A binder for this site has to satisfy two kinds of surface at once. One is greasy: valine, methionine and aromatic side chains on strands, beside a helix that also carries charge. The other is polar: a loop of small residues, and strands whose backbone groups want hydrogen-bond partners. The target is the LPS-assembly lipoprotein LptE from Pseudomonadota, part of the machinery that delivers lipopolysaccharide to the bacterial outer membrane. Everything here, structures and binding outcomes alike, is computed; nothing has been measured.

The target sequence: MRRSTRSLVIVTALALGACGFHLRGDVALAPGLQRVHVSSSDTGSPLKSNIEDALRRGGATIEVNPGEGVGEVKMTGVGVTTQVASVGGNARVNEFSMVYHVDLEVSDGAGKALLEKQPIEQHRNFTFDQTQAIGTGSVQDQIRREMERDMTAAIMRRIDAIQRRLAH

The binder is an antibody Fv. HC is its heavy chain and LC its light chain, each numbered sequentially as shown.

The starting antibody: VH: QVQLVQSGAEVKKPGSSVKVSCKASGGIFFLDTISWVRQAPGQGLEWMGGIEIFMGIANYAQKFQGRVTITADESTSTAYMELSSLRSEDTAVYYCARRMQNPRGFSAFDIWGQGTMVTVSS VL: DIQMTQSPSTLSASVGDRVTITCRASQSIKDYLAWYQQKPGKAPKLLIYKSDTLHSGVPSRFSGSGSGTEFTLTISSLQPDDFATYYCQQGKEVEPTFGGGTKVEIK

Predicted complex (target, then binder):
Amino acid sequence: MRRSTRSLVIVTALALGACGFHLRGDVALAPGLQRVHVSSSDTGSPLKSNIEDALRRGGATIEVNPGEGVGEVKMTGVGVTTQVASVGGNARVNEFSMVYHVDLEVSDGAGKALLEKQPIEQHRNFTFDQTQAIGTGSVQDQIRREMERDMTAAIMRRIDAIQRRLAH
Amino acid sequence: QVQLVQSGAEVKKPGSSVKVSCKASGGIFFLDTISWVRQAPGQGLEWMGGIEIFMGIANYAQKFQGRVTITADESTSTAYMELSSLRSEDTAVYYCARRMQNPRGFSAFDIWGQGTMVTVSS
Amino acid sequence: DIQMTQSPSTLSASVGDRVTITCRASQSIKDYLAWYQQKPGKAPKLLIYKSDTLHSGVPSRFSGSGSGTEFTLTISSLQPDDFATYYCQQGKEVEPTFGGGTKVEIK
């Protein structure tokens, strides 16, 4: 009775631990996205490396080159545009918006489209006054990091949704 | 008034590299997108690439991919274009130009540098 | 890649003439077209953006029109300062492209 009860508890604990570990630490990668190549039309930003790092954390192998059996995460049209958003009540305050744009497409290792080209945008509004510098290095750096983080998150949400759809 | 002032003329040997500077003044540099456009003697205009300063995002014409690097230094309000593996065909005037910030004109270049002559000869 | 074709390549005209330069795109660029004037030894100067909008400080004798694939630059009454080379440029794509240029010469 004591030995049987201890054995049952040990087996149950191991089973619960294994299930919990798999549920928290392992996300099953969709077929065709276990090995991926990432490309971006831009240089000089951390976009490509941020996506690669996120895919690695999800268990994917990042390939240096495209090829058969290698899924493709392709980011094109990467750019930022600045627009005048509005002029405030005193004409001295200018509101600007920045639009960070990426076209995302995802295909599997056989070249089958998993996500057709989809635009993803991040928007920020800011105010510039000649006597107050929105352009101080720390404020600019904060806005830049936020836009980069949010773009990475938005792209990864699409990839994760693809993986969930295909894993079913 | 917004101005773009470029570095002086250069004479280079084939196989070397050239780095041209473009200093902006009279505006807000981090709002700029700076492009590089070249013109060979007696020829038309050819876009090489550009950089959006705020995000540091550079794009290049496919013809120059792998040979051209465009960078910017916000502290000096200066953009740079470096072209490597120079050939005689790279002999040209190199212009920097700013993308118009007006949303209606964002695809056009409203401010141009004076140009930098780069001569590639053996 | 969107190819831009200008015509004519060279045009001879007299002061006071009406001058028309055409630019054709290999595919639709909507109204994302700009016109530039360039004089020897000088950088290009923006004249027209978004097909028909005069840039600040450009004389009203310059006008632009067109959309899709066909565009024109018109100088209503040619002045001595207008003898130059003119370029069109598409800005619809990330990689802009220029026309081959039209040299306007004195007759």

In the starting model, HC CDR-H2 does much of the work. HC Phe54 lies against target Met98, Gln140, Ile143 and Arg144, while HC Met55 covers target Val80, Tyr100, Arg144, Met147 and Glu148. HC Ile57 sits over target Asp42, Val78 and Tyr100. From CDR-H1, HC Phe30 and HC Leu31 meet target Phe126. This design is our first reference.

**Trial 1: HC position 58**

For binding to the target, HC alanine 58 to arginine is predicted to be beneficial, so it joins the reference. The residue is in CDR-H2, beside the target's polar loop. Alanine offers a backbone-to-backbone hydrogen bond with target Thr43. Arginine keeps it, adds a hydrogen bond from its own backbone to target Asp42, and rests on target Gly44. HC Tyr60 loses its hydrogen bond to Thr43. The longer side chain probably helps by covering more of the loop; the model shows no salt bridge to Asp42.

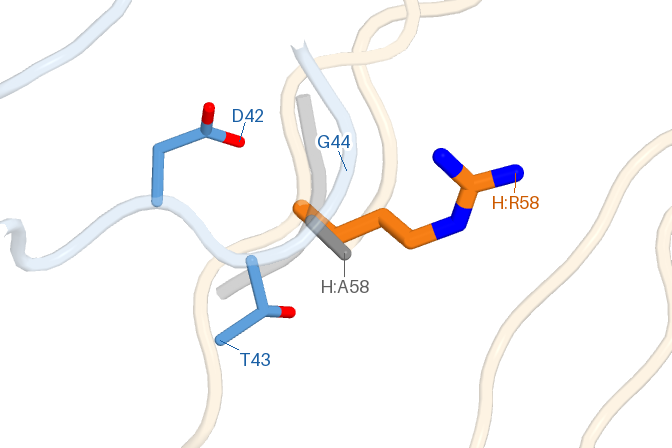
HC alanine 58 (gray) to arginine (orange), with target Asp42, Thr43 and Gly44 in blue. Only one of the repeated predictions is pictured each time, with dashes for its possible hydrogen bonds; a bond that most other predictions lack is treated as absent in the text.

**Trial 2: HC positions 55 and 102**

The entry for HC methionine 55 to leucine with HC asparagine 102 to glycine lists its predicted effect on binding as favorable. Both edits carry forward. In CDR-H2, leucine keeps target Val80, Tyr100 and Arg144 but gives up Met147 and Glu148. In CDR-H3, asparagine 102 only grazes target Thr81, whereas glycine forms a backbone-to-backbone hydrogen bond with target Thr82. That new bond may help, but the trial cannot divide the credit between the two edits.

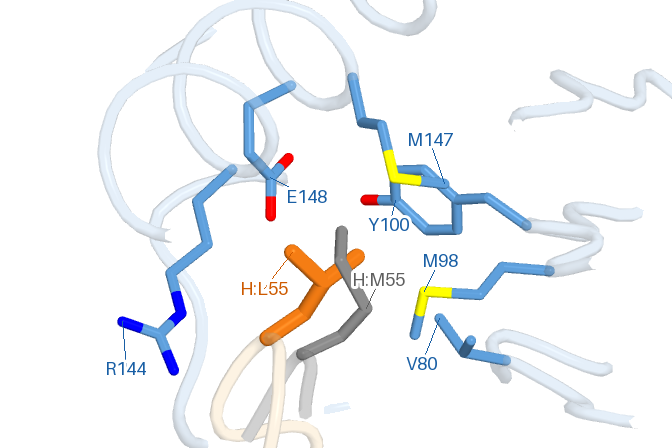
HC methionine 55 to leucine, with target Val80, Met98, Tyr100, Arg144, Met147 and Glu148.

**Trial 3: HC positions 54, 104 and 108**

It is HC phenylalanine 54 to leucine, HC arginine 104 to lysine and HC alanine 108 to arginine whose consequences are reported here: predicted binding worsens, and the reference stays. Leucine 54 holds target Met98, Gln140 and Arg144, and its backbone hydrogen bond to Arg144, but loses Ile143. Lysine 104 drops arginine's contact with target His101; position 108 touches nothing before or after. Elsewhere in CDR-H3, HC Arg99 and HC Gly102 lose their hydrogen bonds to the backbones of target Val80 and Thr82. Those losses may matter, but no single edit can be blamed.

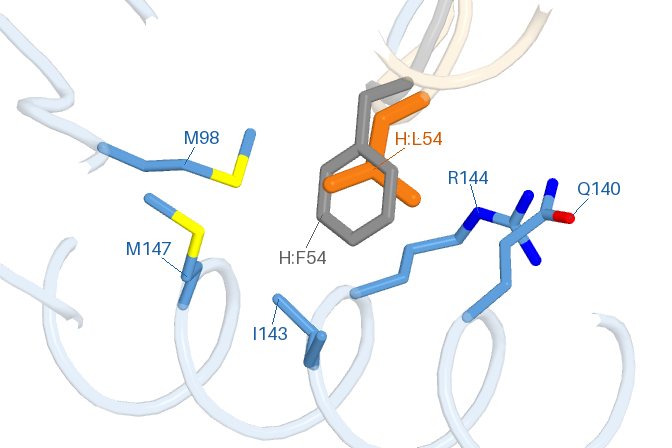
HC phenylalanine 54 to leucine, with target Met98, Gln140, Ile143, Arg144 and Met147.

**Trial 4: HC positions 31 and 57**

For binding to the target, HC leucine 31 to glycine with HC isoleucine 57 to valine is predicted to be neutral, and the reference is unchanged. In CDR-H1, leucine 31 lies on target Thr82, Phe96 and Phe126; glycine gives up that packing but gains a backbone hydrogen bond to Thr82. In CDR-H2, the smaller valine keeps target Asp42 and Val78 and loses Gly79 and Tyr100. HC Ile28 and HC Phe30 pick up target Asn94 and Phe96, while HC Gly102 loses its bond with Thr82. Gains and losses may simply offset each other.

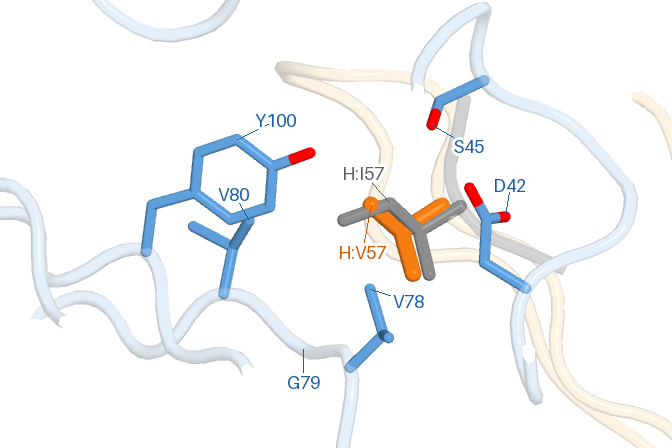
HC isoleucine 57 to valine, with target Asp42, Ser45, Val78, Gly79, Val80 and Tyr100.

**Trial 5: HC positions 55, 57 and 58**

The entry for HC leucine 55 to arginine, HC isoleucine 57 to serine and HC arginine 58 to asparagine lists its predicted effect as strongly unfavorable. The reference stays. Arginine 55 gains salt bridges with target Asp42 and Glu148 and hydrogen bonds to Ser45 and Tyr100. Serine 57 swaps greasy contacts for hydrogen bonds to Asp42 and the backbone of Thr43. Asparagine 58 stays bonded to Thr43 but leaves Asp42 and Gly44. The whole antibody also shifts, and HC Ile28, HC Phe30 and LC Val94 lose target contacts. The new polar bonds apparently do not repay what is lost, though the edits cannot be separated.

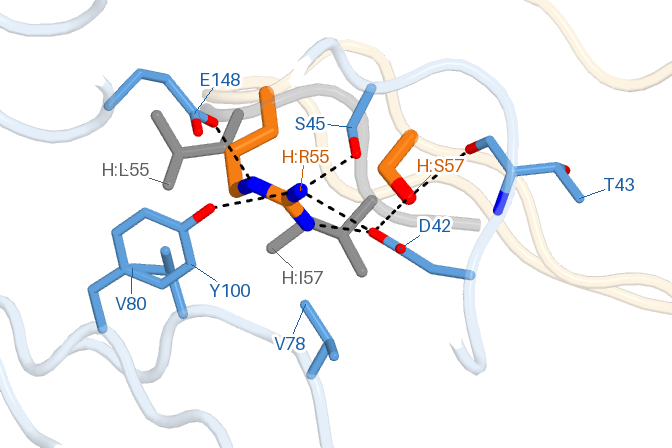
HC leucine 55 to arginine and isoleucine 57 to serine, with target Asp42, Thr43, Ser45, Val78, Val80, Tyr100 and Glu148.

**Trial 6: HC position 55**

It is HC leucine 55 to valine, alone, whose consequences are reported here: predicted binding worsens by a large margin. The reference keeps leucine. Where leucine covers target Val80, Tyr100 and Arg144, valine holds only Val80. HC Gly102 also loses its backbone bond with Thr82. Valine is just as greasy but shorter, so lost reach is the likely reason.

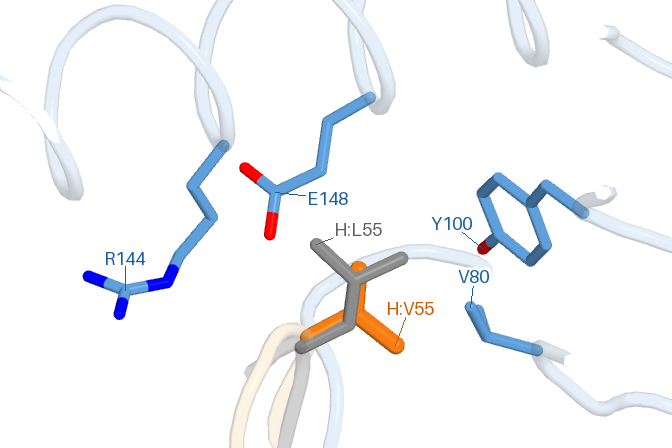
HC leucine 55 to valine, with target Val80, Tyr100, Arg144 and Glu148.

**Trial 7: HC position 31**

For binding to the target, HC leucine 31 to phenylalanine is predicted to be detrimental, and leucine remains in the reference. Phenylalanine keeps target Thr82, Phe96 and Phe126 and even adds Met98. The losses come elsewhere: HC Ile57 leaves target Tyr100, HC Arg58 loses its backbone bond to Asp42, and LC Val94 leaves Gly77. The bulkier ring may gain its local contact at its neighbors' expense.

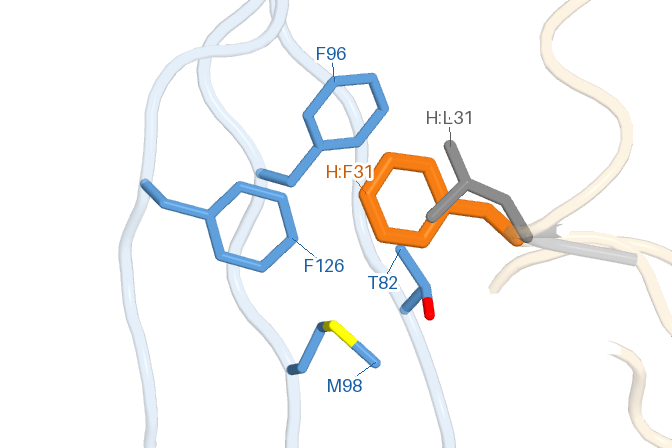
HC leucine 31 to phenylalanine, with target Thr82, Phe96, Met98 and Phe126.

**Trial 8: HC positions 33, 54 and 58**

The entry for HC threonine 33 to valine, HC phenylalanine 54 to tyrosine and HC arginine 58 to serine lists its predicted effect as strongly unfavorable. The reference stands. Beforehand, threonine 33 only brushes target Val80, while phenylalanine 54 and arginine 58 are well engaged. Afterward the model cannot settle on how the antibody docks, so there are no trustworthy new contacts to compare and no way to assign the loss to one edit.

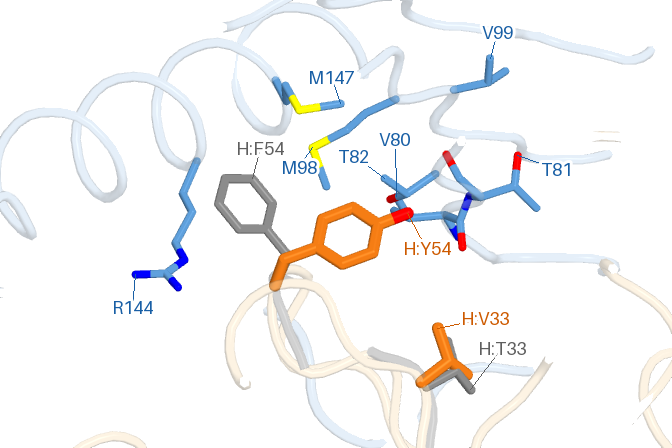
HC threonine 33 to valine and phenylalanine 54 to tyrosine, laid onto the earlier design's pose, with target Val80, Thr81, Thr82, Met98, Val99, Arg144 and Met147.

**Trial 9: HC positions 52, 54 and 99**

It is HC glutamate 52 to glutamine, HC phenylalanine 54 to leucine and HC arginine 99 to lysine whose consequences are reported here: predicted binding improves, and all three join the reference. Glutamine 52 stays on target Val80 without glutamate's negative charge. Leucine 54 keeps Met98, Gln140, Ile143 and Arg144 but loses its backbone bond to Arg144. Lysine 99 still bonds to the backbone of Val80. Nearby, HC Ile28 reaches target Val93, HC Leu31 gains a backbone bond to Thr82, and HC Asn59 bonds to Ser41. These small gains fit the result, but the trial does not say which edit matters. Leucine 54 was also in the losing set of trial 3, so its company counts.

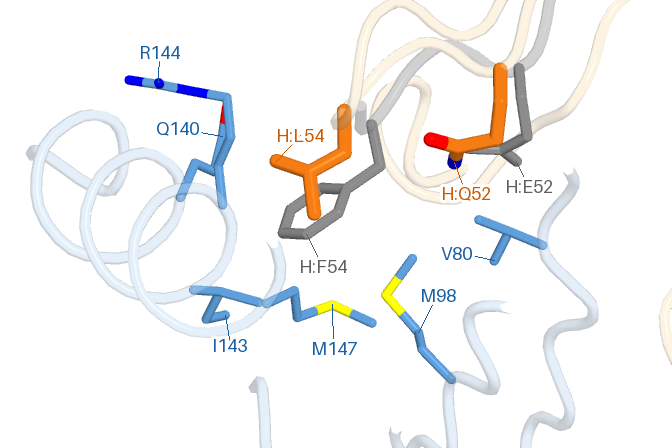
HC glutamate 52 to glutamine and phenylalanine 54 to leucine, with target Val80, Met98, Gln140, Ile143, Arg144 and Met147.

**Trial 10: HC position 103**

For binding to the target, HC proline 103 to glycine is predicted to be neutral, so proline stays. In CDR-H3 it makes only glancing contact with target Thr81 and Gln83; glycine retains just the first. HC Arg104 now packs against target Glu121, while HC Ile28 leaves Val93 and HC Gln101 leaves Thr82. With so little contact at the start, a small effect is unsurprising.

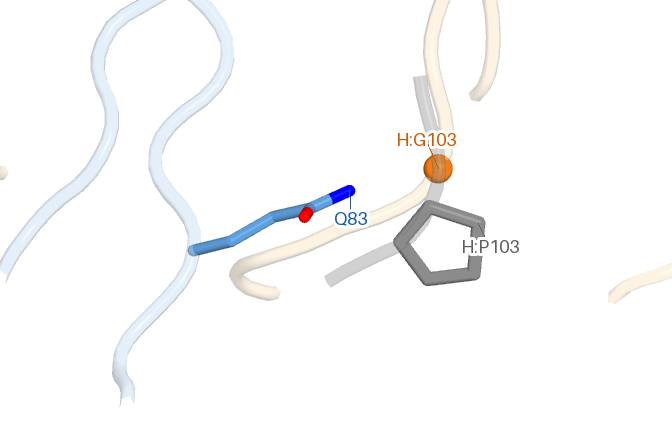
HC proline 103 to glycine, with target Gln83.

**Trial 11: LC position 53**

The entry for LC threonine 53 to lysine lists its predicted effect as null, and the reference is unchanged. This CDR-L2 position has no lasting target contact with either residue. The one change is distant: HC Ile28 leaves target Val93. A positive charge here seems to find no partner.

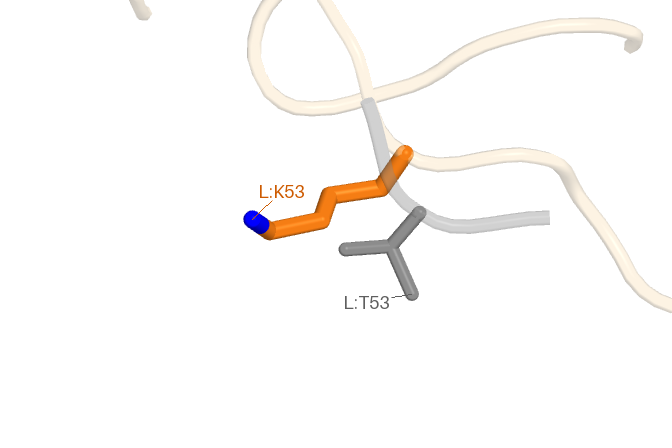
LC threonine 53 to lysine, with no target residue close enough to draw.

**Trial 12: HC positions 54 and 55, LC position 95**

It is HC leucine 54 to phenylalanine, HC leucine 55 to methionine and LC glutamate 95 to lysine whose consequences are reported here: predicted binding worsens. The reference keeps its residues. Phenylalanine holds everything leucine 54 touched and regains the backbone bond to target Arg144. Methionine regains Met147 and Glu148. LC position 95 touches nothing either way. Yet HC Ile28 leaves Val93, HC Leu31 leaves Met98, and HC Gly56 loses its backbone pairing with Ser45. More contact at the edited sites does not bring a better prediction, and the cause stays unassigned.

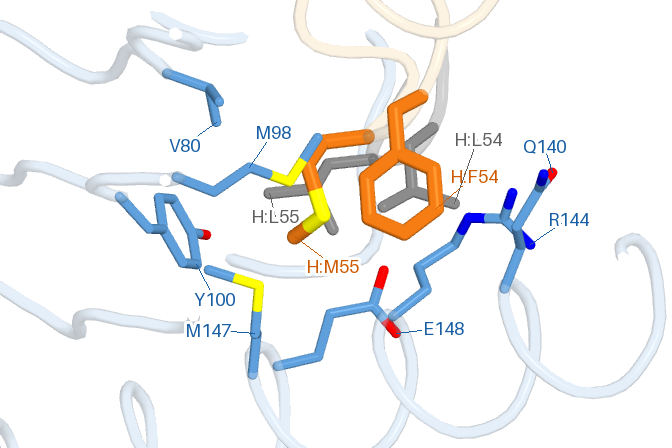
HC leucine 54 to phenylalanine and leucine 55 to methionine, with target Val80, Met98, Tyr100, Gln140, Arg144, Met147 and Glu148.

**Trial 13: HC position 106, LC position 95**

For binding to the target, HC phenylalanine 106 to tyrosine with LC glutamate 95 to phenylalanine is predicted to be neutral, and neither is adopted. Position 106 in CDR-H3 stays clear of the target. In CDR-L3, phenylalanine 95 does reach target Ser41, but HC Ile28 and HC Gln101 lose Val93 and Thr82. A greasy ring against a small polar serine may offer little.

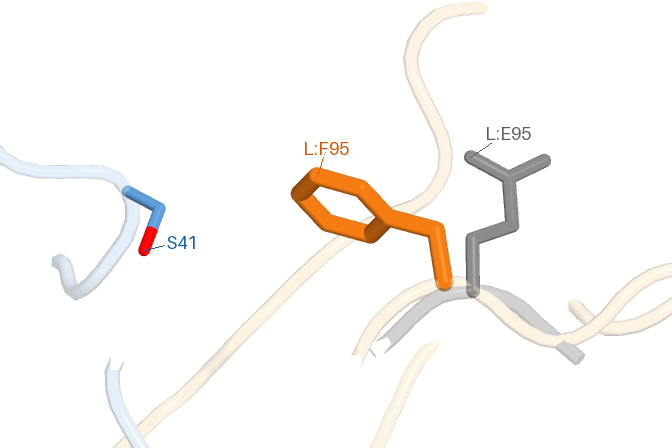
LC glutamate 95 to phenylalanine, with target Ser41.

**Trial 14: HC position 54**

The entry for HC leucine 54 to asparagine, alone, lists its predicted effect as unfavorable, and leucine stays. Asparagine keeps target Met98, touches Val80 and regains a backbone bond to Arg144, but loses its packing on Gln140, Ile143 and Arg144. HC Phe30 moves onto Met98 and Arg144, while HC Leu31 leaves Met98 and loses its bond to Thr82. A polar side chain is probably a poor substitute for a greasy one beside Met98 and Ile143.

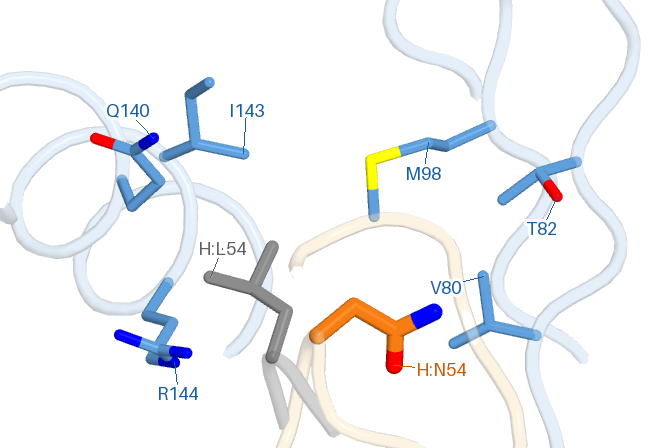
HC leucine 54 to asparagine, with target Val80, Thr82, Met98, Gln140, Ile143 and Arg144.

**Trial 15: HC position 105**

It is HC glycine 105 to valine whose consequences are reported here: predicted binding holds, and the reference keeps glycine. Glycine grazes target Thr81; valine makes no lasting contact, and HC Ile28 again leaves Val93. The added bulk finds nothing to pack against.

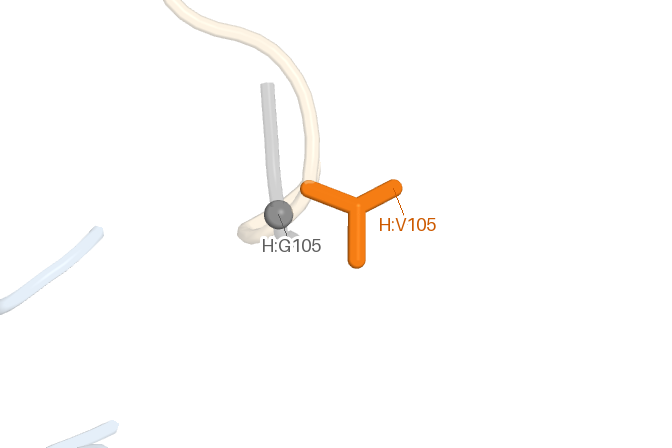
HC glycine 105 to valine, with no target residue close enough to draw.

**What this target wants**

The overall best is the design from trial 9, predicted to bind far better than the start. It carries HC Gln52, Leu54, Leu55, Arg58, Lys99 and Gly102.

The final antibody: VH: QVQLVQSGAEVKKPGSSVKVSCKASGGIFFLDTISWVRQAPGQGLEWMGGIQILLGIRNYAQKFQGRVTITADESTSTAYMELSSLRSEDTAVYYCARKMQGPRGFSAFDIWGQGTMVTVSS VL: DIQMTQSPSTLSASVGDRVTITCRASQSIKDYLAWYQQKPGKAPKLLIYKSDTLHSGVPSRFSGSGSGTEFTLTISSLQPDDFATYYCQQGKEVEPTFGGGTKVEIK

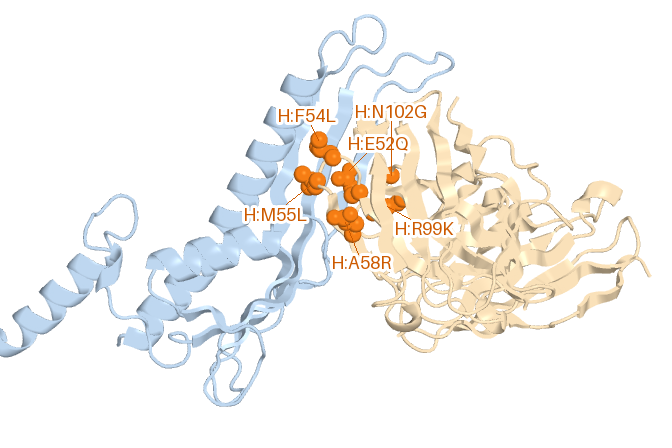
The whole final complex, target pale blue and binder pale orange, with side chains that differ from the start as orange spheres.

The predictions favor a greasy CDR-H2 center. HC position 55 wants leucine's reach over target Val80, Tyr100 and Arg144: valine alone is much worse, and arginine fails in company. Position 54 wants a greasy side chain against Met98 and Ile143. Asparagine alone is worse; leucine serves the best design, though its advantage over phenylalanine is never isolated.

At the polar loop, HC Arg58 is favored over alanine, while asparagine and serine appear only in failing combinations. Next door, isoleucine 57 covers Val78 and Tyr100; valine is tolerated alongside another edit.

In CDR-H1, leucine 31 suits the patch around Thr82, Phe96 and Met98, and phenylalanine is worse. In CDR-H3, HC Gly102 and Lys99 bond to the strand backbone at Thr82 and Val80, though their separate worth, like that of Gln52, is unproven.

Avoid shortening position 55, placing a polar side chain at 54, or enlarging 31. Expect little from HC 103 and 105 or LC 53, where the tested edits barely meet the target.